# Fitting a nanobody to the helices and strands of a UPF0033 domain

A site that mixes exposed hydrophobic side chains with acids and open backbone groups poses a chemical problem: a binder must cover the greasy parts without leaving the polar ones short of partners. Here that site belongs to a UPF0033 domain-containing protein from Alphaproteobacteria, and the binder is a 121-residue nanobody.

Target sequence: MSEKTILDATGLKCPLPVLKLRKALEGLSIGEKIILHADDPVAPLDVEHFCKTAGHDLLNINQKENYVEFLISKN

Starting nanobody: QVQLQESGGGLVQPGGSLRLSCAASGFLSGSYLVYWVRQAPEKGLEWVSVIYGHGNKVYYADSVKGRFTVSRDNAKNTLYLQMNSLKPEDAAQYYCAKFGKGIRRSGGFVRGQGTQVTVSS

In silico complex, binder last:
Amino acid sequence: MSEKTILDATGLKCPLPVLKLRKALEGLSIGEKIILHADDPVAPLDVEHFCKTAGHDLLNINQKENYVEFLISKN
Amino acid sequence: QVQLQESGGGLVQPGGSLRLSCAASGFLSGSYLVYWVRQAPEKGLEWVSVIYGHGNKVYYADSVKGRFTVSRDNAKNTLYLQMNSLKPEDAAQYYCAKFGKGIRRSGGFVRGQGTQVTVSS
Repeated sequence: MSEKTILDATGLKCPLPVLKLRKALEGLSIGEKIILHADDPVAPLDVEHFCKTAGHDLLNINQKENYVEFLISKN
Repeated sequence: QVQLQESGGGLVQPGGSLRLSCAASGFLSGSYLVYWVRQAPEKGLEWVSVIYGHGNKVYYADSVKGRFTVSRDNAKNTLYLQMNSLKPEDAAQYYCAKFGKGIRRSGGFVRGQGTQVTVSS
């Protein structure tokens, strides 16, 4: 089981969660995955839009009690 | 495979009310995010509300706070958008939408065909 980086963007408002995600993805190789946590109500829309426009895969979105967890794969 | 179907749109006068329905063809799990979004002609998609399945937290866009209310009927696997005090600027095609699983580059945002809301006197 590969170790995945968890980016904690809880408490941050748009556009900060996506900016943090973009910077982290620049450090990954194609095919590597990263987990993002965010609690801004619009973050799921921003993350989906970023992944679509930047060409990354948004593999999963899981709502947790106090935040949303995103699984992203770099392309 | 979950599909979403919106209904309940129509023509109302300013100040009127409508209730939109979003029927899901599969389980809405406790870890789901469902948006109501809307699109007026020649405009982009605007978020209206989001419901977080866990804890039933609902957030609203500022433009609809106090006028729109989301509720759900778990027995019917249906979400509702109660729209009160409707204004001409609320006229749009309304969609309920959720994120789907693992869609490469196409995004995971899945919506139905929508239901039209028209506000005029």

However plausible, the structures and binding effects described here are predictions, not measurements. Numbering is sequential along each chain and follows no antibody scheme.

At the start, the binder's Tyr35, Trp47, Tyr59, Phe99 and Phe109 cover a largely helical patch formed by target Pro41, Val42, Pro44, Leu45 and Glu48. CDR1 and CDR2 also meet target Gln63, while CDR3 reaches the target strand running from Asp57 to Ile61. Each candidate is built from, and compared with, the current lead, meaning the best design so far.

## The CDR2 and CDR3 flanks

With Y52S and R105G, the binder likely ranks below the current lead. In CDR2, Tyr52 rests against target Gln63 and Val68, whereas Arg105 in CDR3 has no consistent partner. The candidate cannot be placed reliably on the target. Losing the aromatic ring is a plausible cause, although glycine may also make CDR3 too flexible.

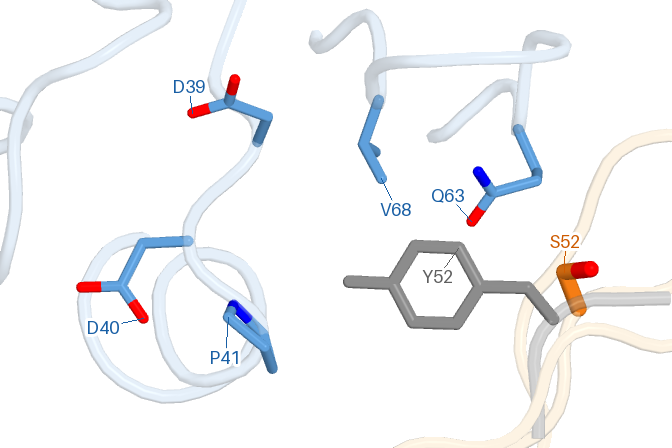
Y52S is shown near target Pro41, Gln63 and Val68, with the old side chain gray, the new one orange and target residues blue. Dashes in these pictures mark polar contacts in a single prediction; the description keeps to bonds found in a majority of the models.

The candidate carrying H54N and F109D gives a predicted loss of affinity. His54 in CDR2 lies against target Gln63 and hydrogen-bonds to it through its own backbone, while Phe109 in CDR3 covers target Leu45 and Glu48. No dependable complex emerges afterward. Aspartate beside that glutamate could be repulsive, but the two replacements are not tested separately.

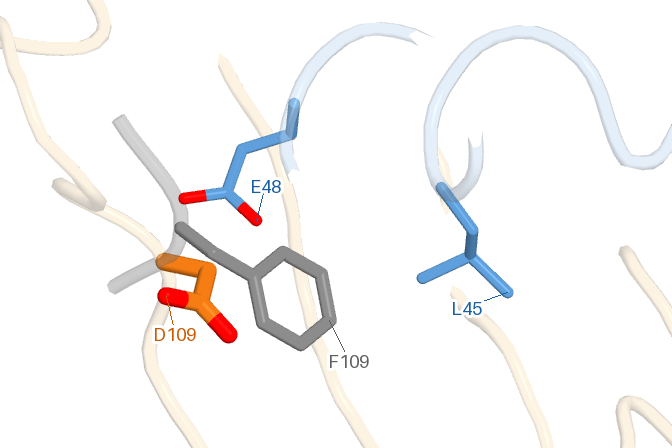
F109D is shown with target Leu45 and Glu48.

I103N brings no predicted change in binding. This CDR3 isoleucine only grazes target Asp57 and Leu58, and asparagine similarly grazes Leu58 and Leu59. With so little contact, polarity seems to matter little. The starting design remains the current lead.

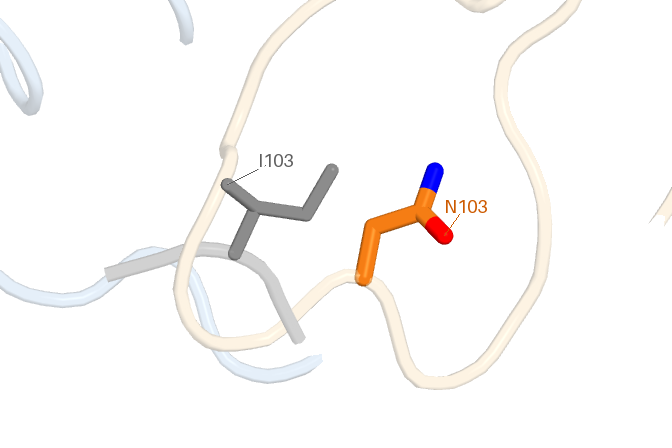
I103N is shown with the old binder laid onto the new pose and no target residue near enough to draw.

## The patch around target Pro41 and Pro44

As for Y35K with S106R, the binder is expected to hold the target more loosely. Tyr35 in CDR1 hydrogen-bonds to the backbone of target Pro41 and sits against Pro44 and Leu45, while Ser106 in CDR3 merely brushes target Glu48 and Lys52. The new contacts are uncertain, but a charged lysine seems a poor substitute for a ring on this nonpolar surface.

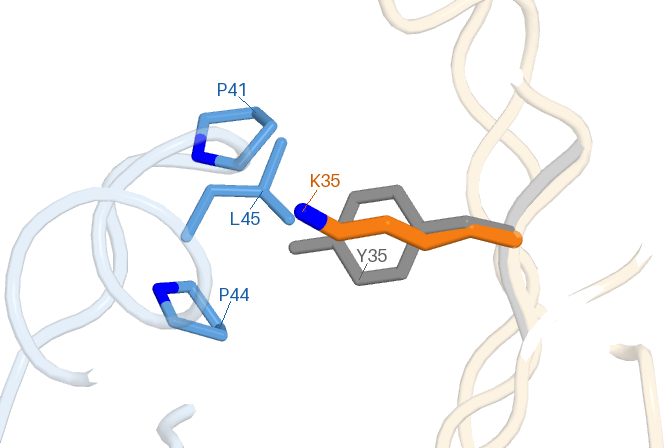
Y35K is shown with target Pro41, Pro44 and Leu45, with the candidate laid onto the earlier pose.

With Y35F and F99Y, the binder grips the target worse in the prediction. One hydroxyl disappears from Tyr35 and another appears on CDR3's Phe99, which contacts target Pro44, Leu45, Glu48 and Ile61. The candidate finds no convincing orientation. Either the missing hydrogen bond or a polar group in mostly greasy surroundings could be responsible.

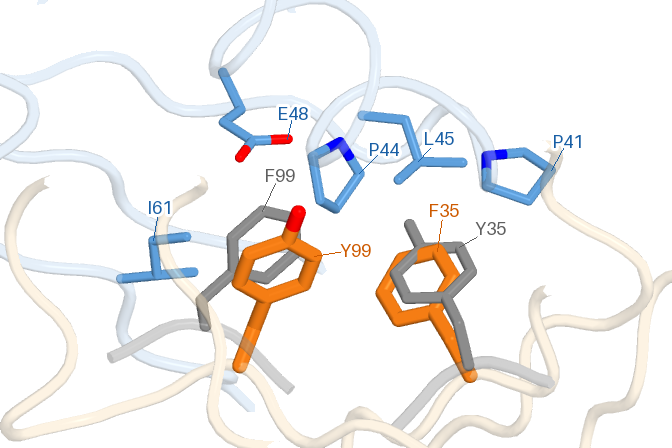
F99Y and Y35F are shown with target Pro41, Pro44, Leu45, Glu48 and Ile61.

The binder is next altered by Y35L alone, and its predicted grip loosens. Again the complex is poorly defined, but this time the loss belongs to a single position. Leucine keeps hydrophobic character while giving up both the flat ring and the hydroxyl that reaches target Pro41. Greasiness alone apparently does not suffice, and Tyr35 stays.

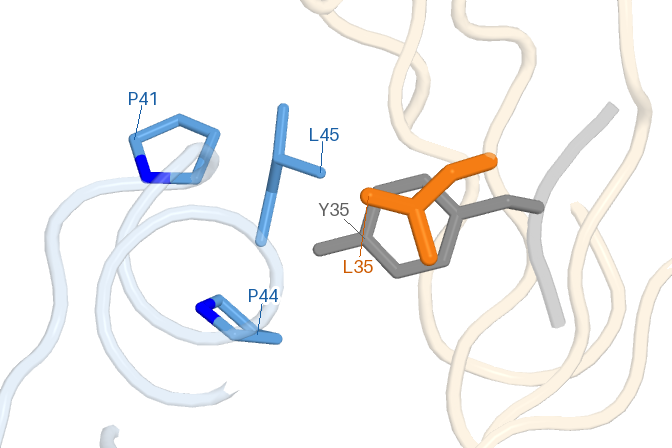
Y35L is shown with target Pro41, Pro44 and Leu45.

## CDR3 between the target's strand and helix

With G107V, the binder likely ranks far above the current lead. Gly107 in CDR3 hardly reaches target Glu48. Valine instead lies against target Leu58, Asn60 and Ile61, and its backbone hydrogen-bonds to that of Leu58. Nearby, binder Lys101 gains a hydrogen bond to the backbone of target Leu59, and binder Ser106 gains one to target Asp57.

Valine is branched at its beta carbon and favors an extended backbone, so it plausibly helps the loop pair with the strand while also burying nonpolar surface. G107V is carried forward.

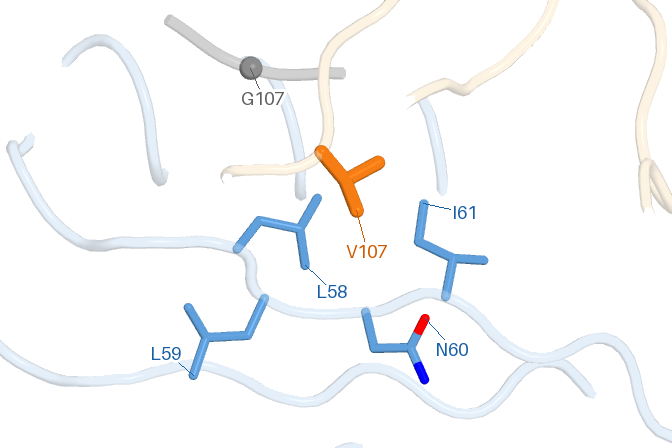
G107V is shown with target Leu58, Leu59, Asn60 and Ile61, with the old binder laid onto the new pose.

Combining Y32D, F99L, G108T and F109K yields a predicted affinity gain. Leu99 keeps phenylalanine's contacts with target Pro44, Leu45 and Glu48 but not Ile61, and Lys109 only skims the surface that Phe109 covered. Binder positions 32 and 108 remain marginal, near target Gln63 and Glu48 respectively.

Elsewhere, binder Leu33 trades target Val68 for Gln63, the backbone of binder Ser31 bonds to that glutamine, and Tyr35 regains contact with target Pro44. Ser106 loses its hydrogen bond. A less bulky CDR3 may let CDR1 settle better, but no single replacement can take the credit. All four enter the current lead.

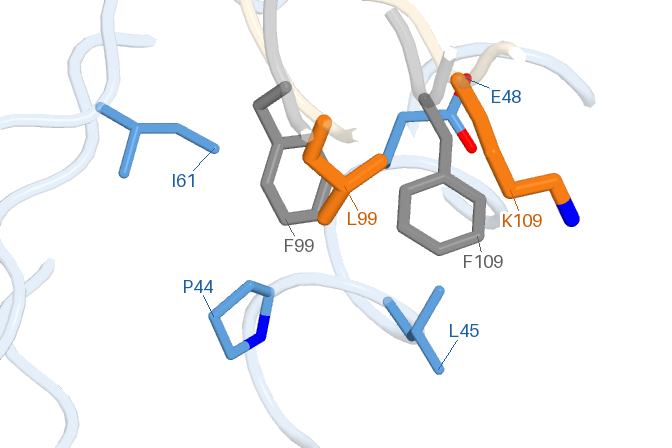
F99L and F109K are shown with target Pro44, Leu45, Glu48 and Ile61.

S31N, L33W, Y52T and L99F together make a worse binder in the prediction. Trp33 contacts target Gln63 and Val68 but leaves Pro44, and Phe99 recovers target Ile61. Asn31 loses serine's backbone hydrogen bond, and Thr52 has no lasting contact. Binder Gly53 and Lys57 also lose hydrogen bonds, to target Gln63 and Glu65 respectively. The release of CDR2 probably outweighs any added packing.

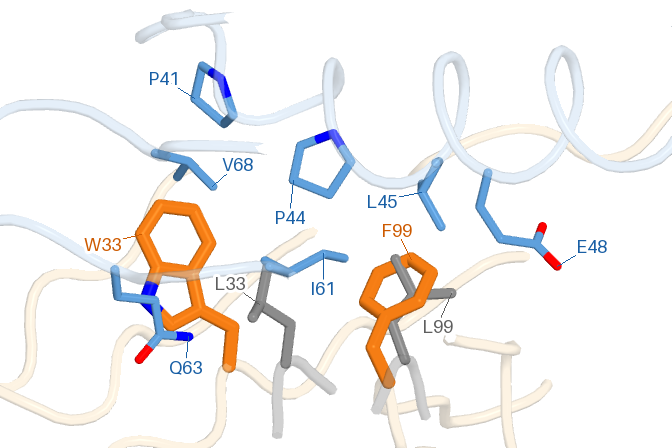
L99F and L33W are shown with target residues including Pro44, Ile61, Gln63 and Val68.

In the case of S31N with S106R, the binder is predicted to bind more tightly. Ser106 only brushes the target strand, whereas arginine lies along Asp57 and Leu59 and forms a salt bridge with that aspartate. Its long aliphatic stem and positive tip suit a leucine beside an acid. Asn31 gives up the bond to target Gln63, so arginine is the likelier contributor, and its earlier pairing with Y35K says little about its own merit. Both replacements are kept.

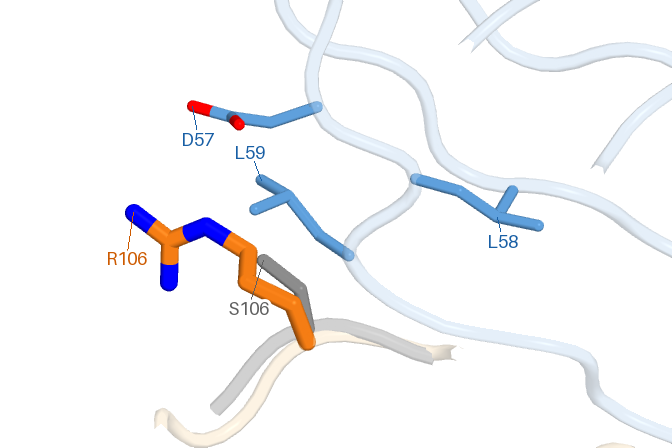
S106R is shown with target Asp57, Leu58 and Leu59.

With R106T and K109L, the modelled grip is about the same. Thr106 still touches target Asp57 but cannot form the salt bridge. Leu109 settles against target Leu45 and bonds through its backbone to Glu48, while binder Tyr35 and Leu99 lose contact with target Pro44 and Leu45 respectively. Gains and losses may cancel, and the current lead is retained.

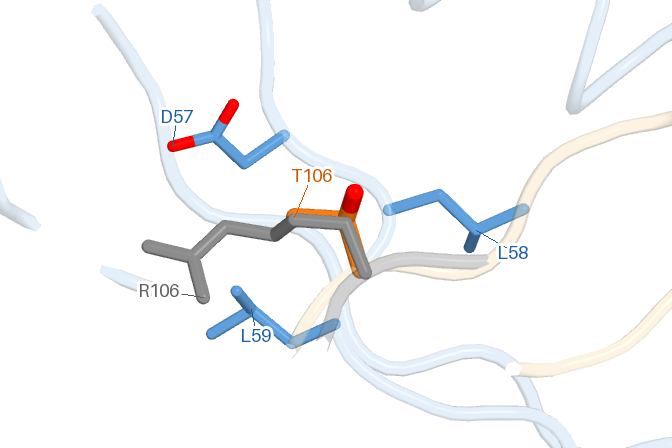
R106T is shown with target Asp57, Leu58 and Leu59.

The binder is altered by T108E, which leaves its predicted grip as it was. Both side chains make only glancing contact with target Glu48. Two acids might repel, but this CDR3 position probably has room to point into water. The replacement is not adopted.

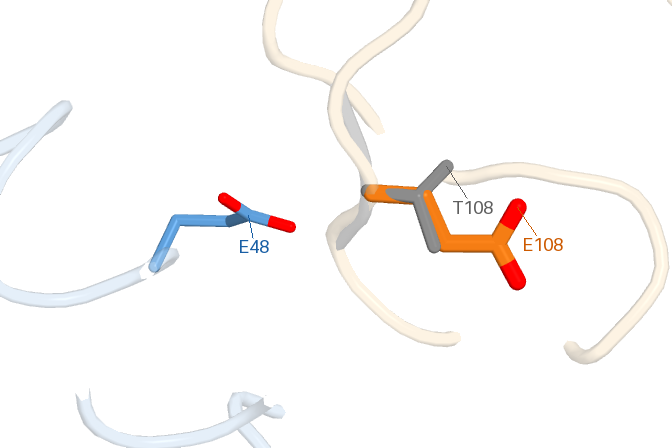
T108E is shown with target Glu48.

## Across the proline patch and the strand edge

With Y35F, V50F, R105V and K109H, the binder likely ranks far below the current lead. Binder Val50, Arg105 and Lys109 touch the target only lightly beforehand, and no trustworthy arrangement is found afterward. Phe35 cannot hydrogen-bond to target Pro41, and a new ring at CDR2 position 50 might crowd that same proline. This fits the other losses at position 35 without showing which replacement does most harm.

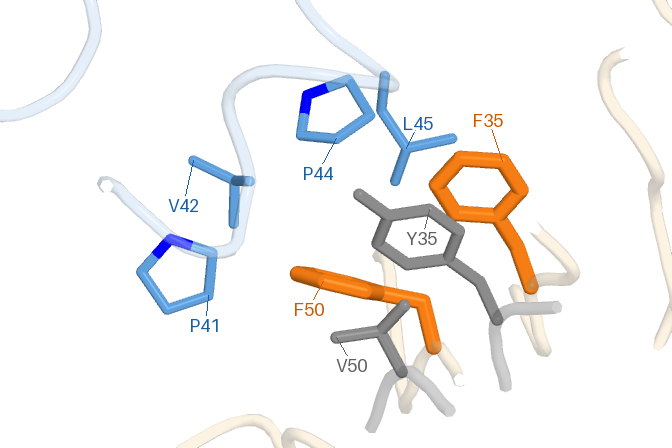
Y35F and V50F are shown with target Pro41, Val42, Pro44 and Leu45.

The V107W candidate leads to a predicted loss of affinity. Tryptophan preserves the backbone bond to target Leu58 and the packing against Leu58, Asn60 and Ile61, even adding a hydrogen bond to Asn60. However, binder Tyr35 comes away from target Pro44, and binder Leu99 from target Leu45. The large ring may lever the nanobody off the helix, so a local gain has to be judged across the whole interface.

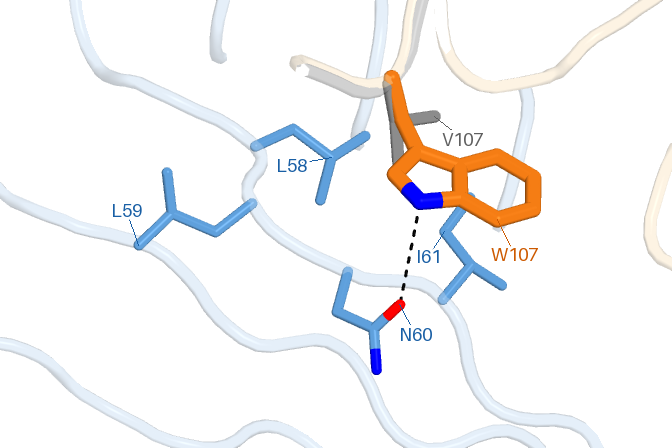
V107W is shown with target Leu58, Leu59, Asn60 and Ile61.

Y59R plus R106Y makes a far worse binder by prediction. In CDR2, Arg59 still meets target Pro41 as tyrosine did. Tyr106 forfeits the salt bridge, spreads along target Leu58 to Ile61 and takes over the backbone bond to Leu58. Binder Val107 loses that bond and much of its packing, although Thr108 gains a hydrogen bond to target Glu48. The loop appears to slip by one residue along the strand, though Y59R may share the blame.

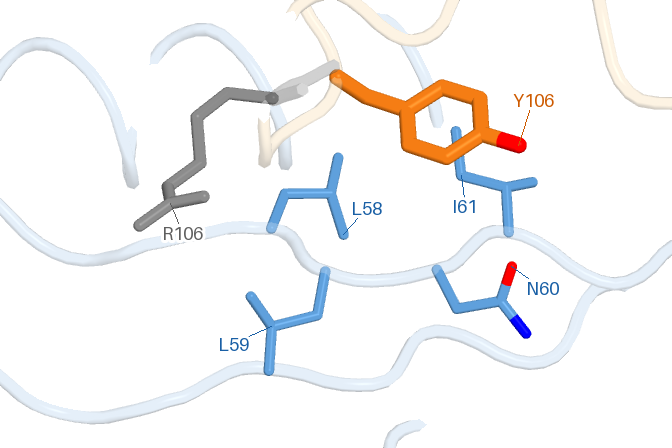
R106Y is shown with target Leu58, Leu59, Asn60 and Ile61, with the old binder laid onto the new pose.

As for K101E, R105L, R106V and V107A, this candidate is expected to bind far more loosely. The replacements reverse the charge of Lys101, which rests on target Asn60, remove both the peripheral Arg105 and the salt-bridging Arg106, and shrink Val107. Its placement is unresolved. A less positive loop with a smaller side chain at 107 plausibly suits this acidic, leucine-rich strand poorly.

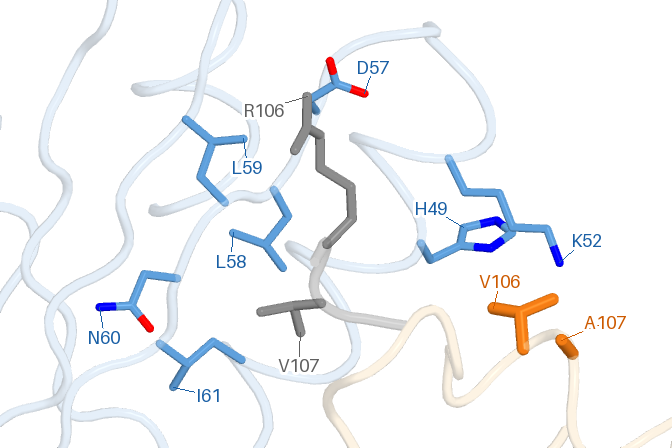
V107A and R106V are shown with target residues including Asp57 through Ile61, with the candidate laid onto the earlier pose.

With Y52S, L99F, R104D and R105G, the computed grip is worse. Ser52 abandons target Gln63 and Val68, while Phe99 adds contacts with target Glu48 and Ile61, and framework Trp47 picks up target Leu45. Binder positions 104 and 105 make little or no contact either way. Losing Tyr52 is again a likely cause, although it is never replaced alone.

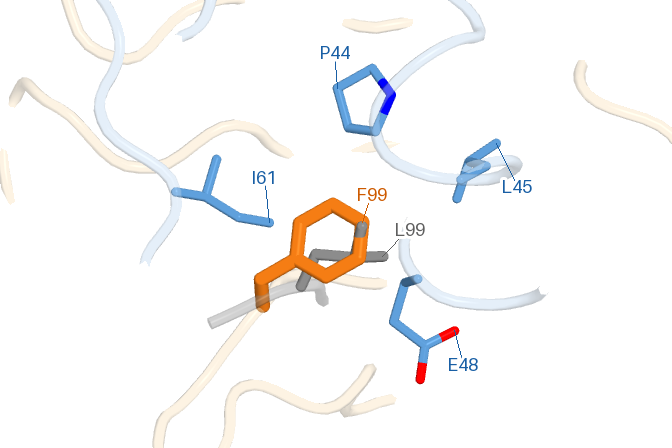
L99F is shown with target Pro44, Leu45, Glu48 and Ile61.

## The interface as a whole

The best design carries S31N, Y32D, F99L, S106R, G107V, G108T and F109K. It is predicted to bind far better than the starting nanobody, with moderate confidence in the modelled interface.

Final sequence: QVQLQESGGGLVQPGGSLRLSCAASGFLSGNDLVYWVRQAPEKGLEWVSVIYGHGNKVYYADSVKGRFTVSRDNAKNTLYLQMNSLKPEDAAQYYCAKLGKGIRRRVTKVRGQGTQVTVSS

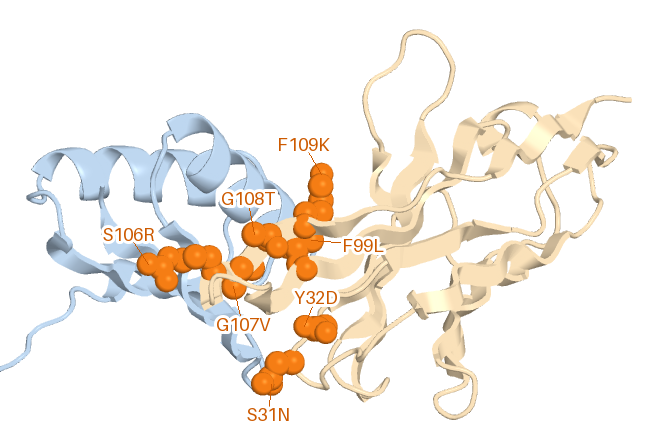
The final complex is shown with the target pale blue, the binder pale orange and side chains that differ from the start as orange spheres.

Along the target strand, the predictions favor a compact, branched valine at binder position 107, with its backbone paired to target Leu58. Arginine at 106 complements target Asp57, although threonine is tolerated alongside K109L. On the proline patch they favor Tyr35, with both ring and hydroxyl, supported by binder Leu33, Trp47, Tyr59 and a hydrophobic residue at 99. Binder Tyr52 appears to hold CDR2 against target Gln63 and Val68, while the peripheral positions 103 and 108 tolerate the polar replacements tried.

The same predictions argue against replacing Tyr35 or putting tryptophan at 107. Less directly, they discourage shrinking Tyr52, placing an aromatic ring at 106 and stripping positive charge from CDR3. The favored binder engages the strand without letting go of the helix.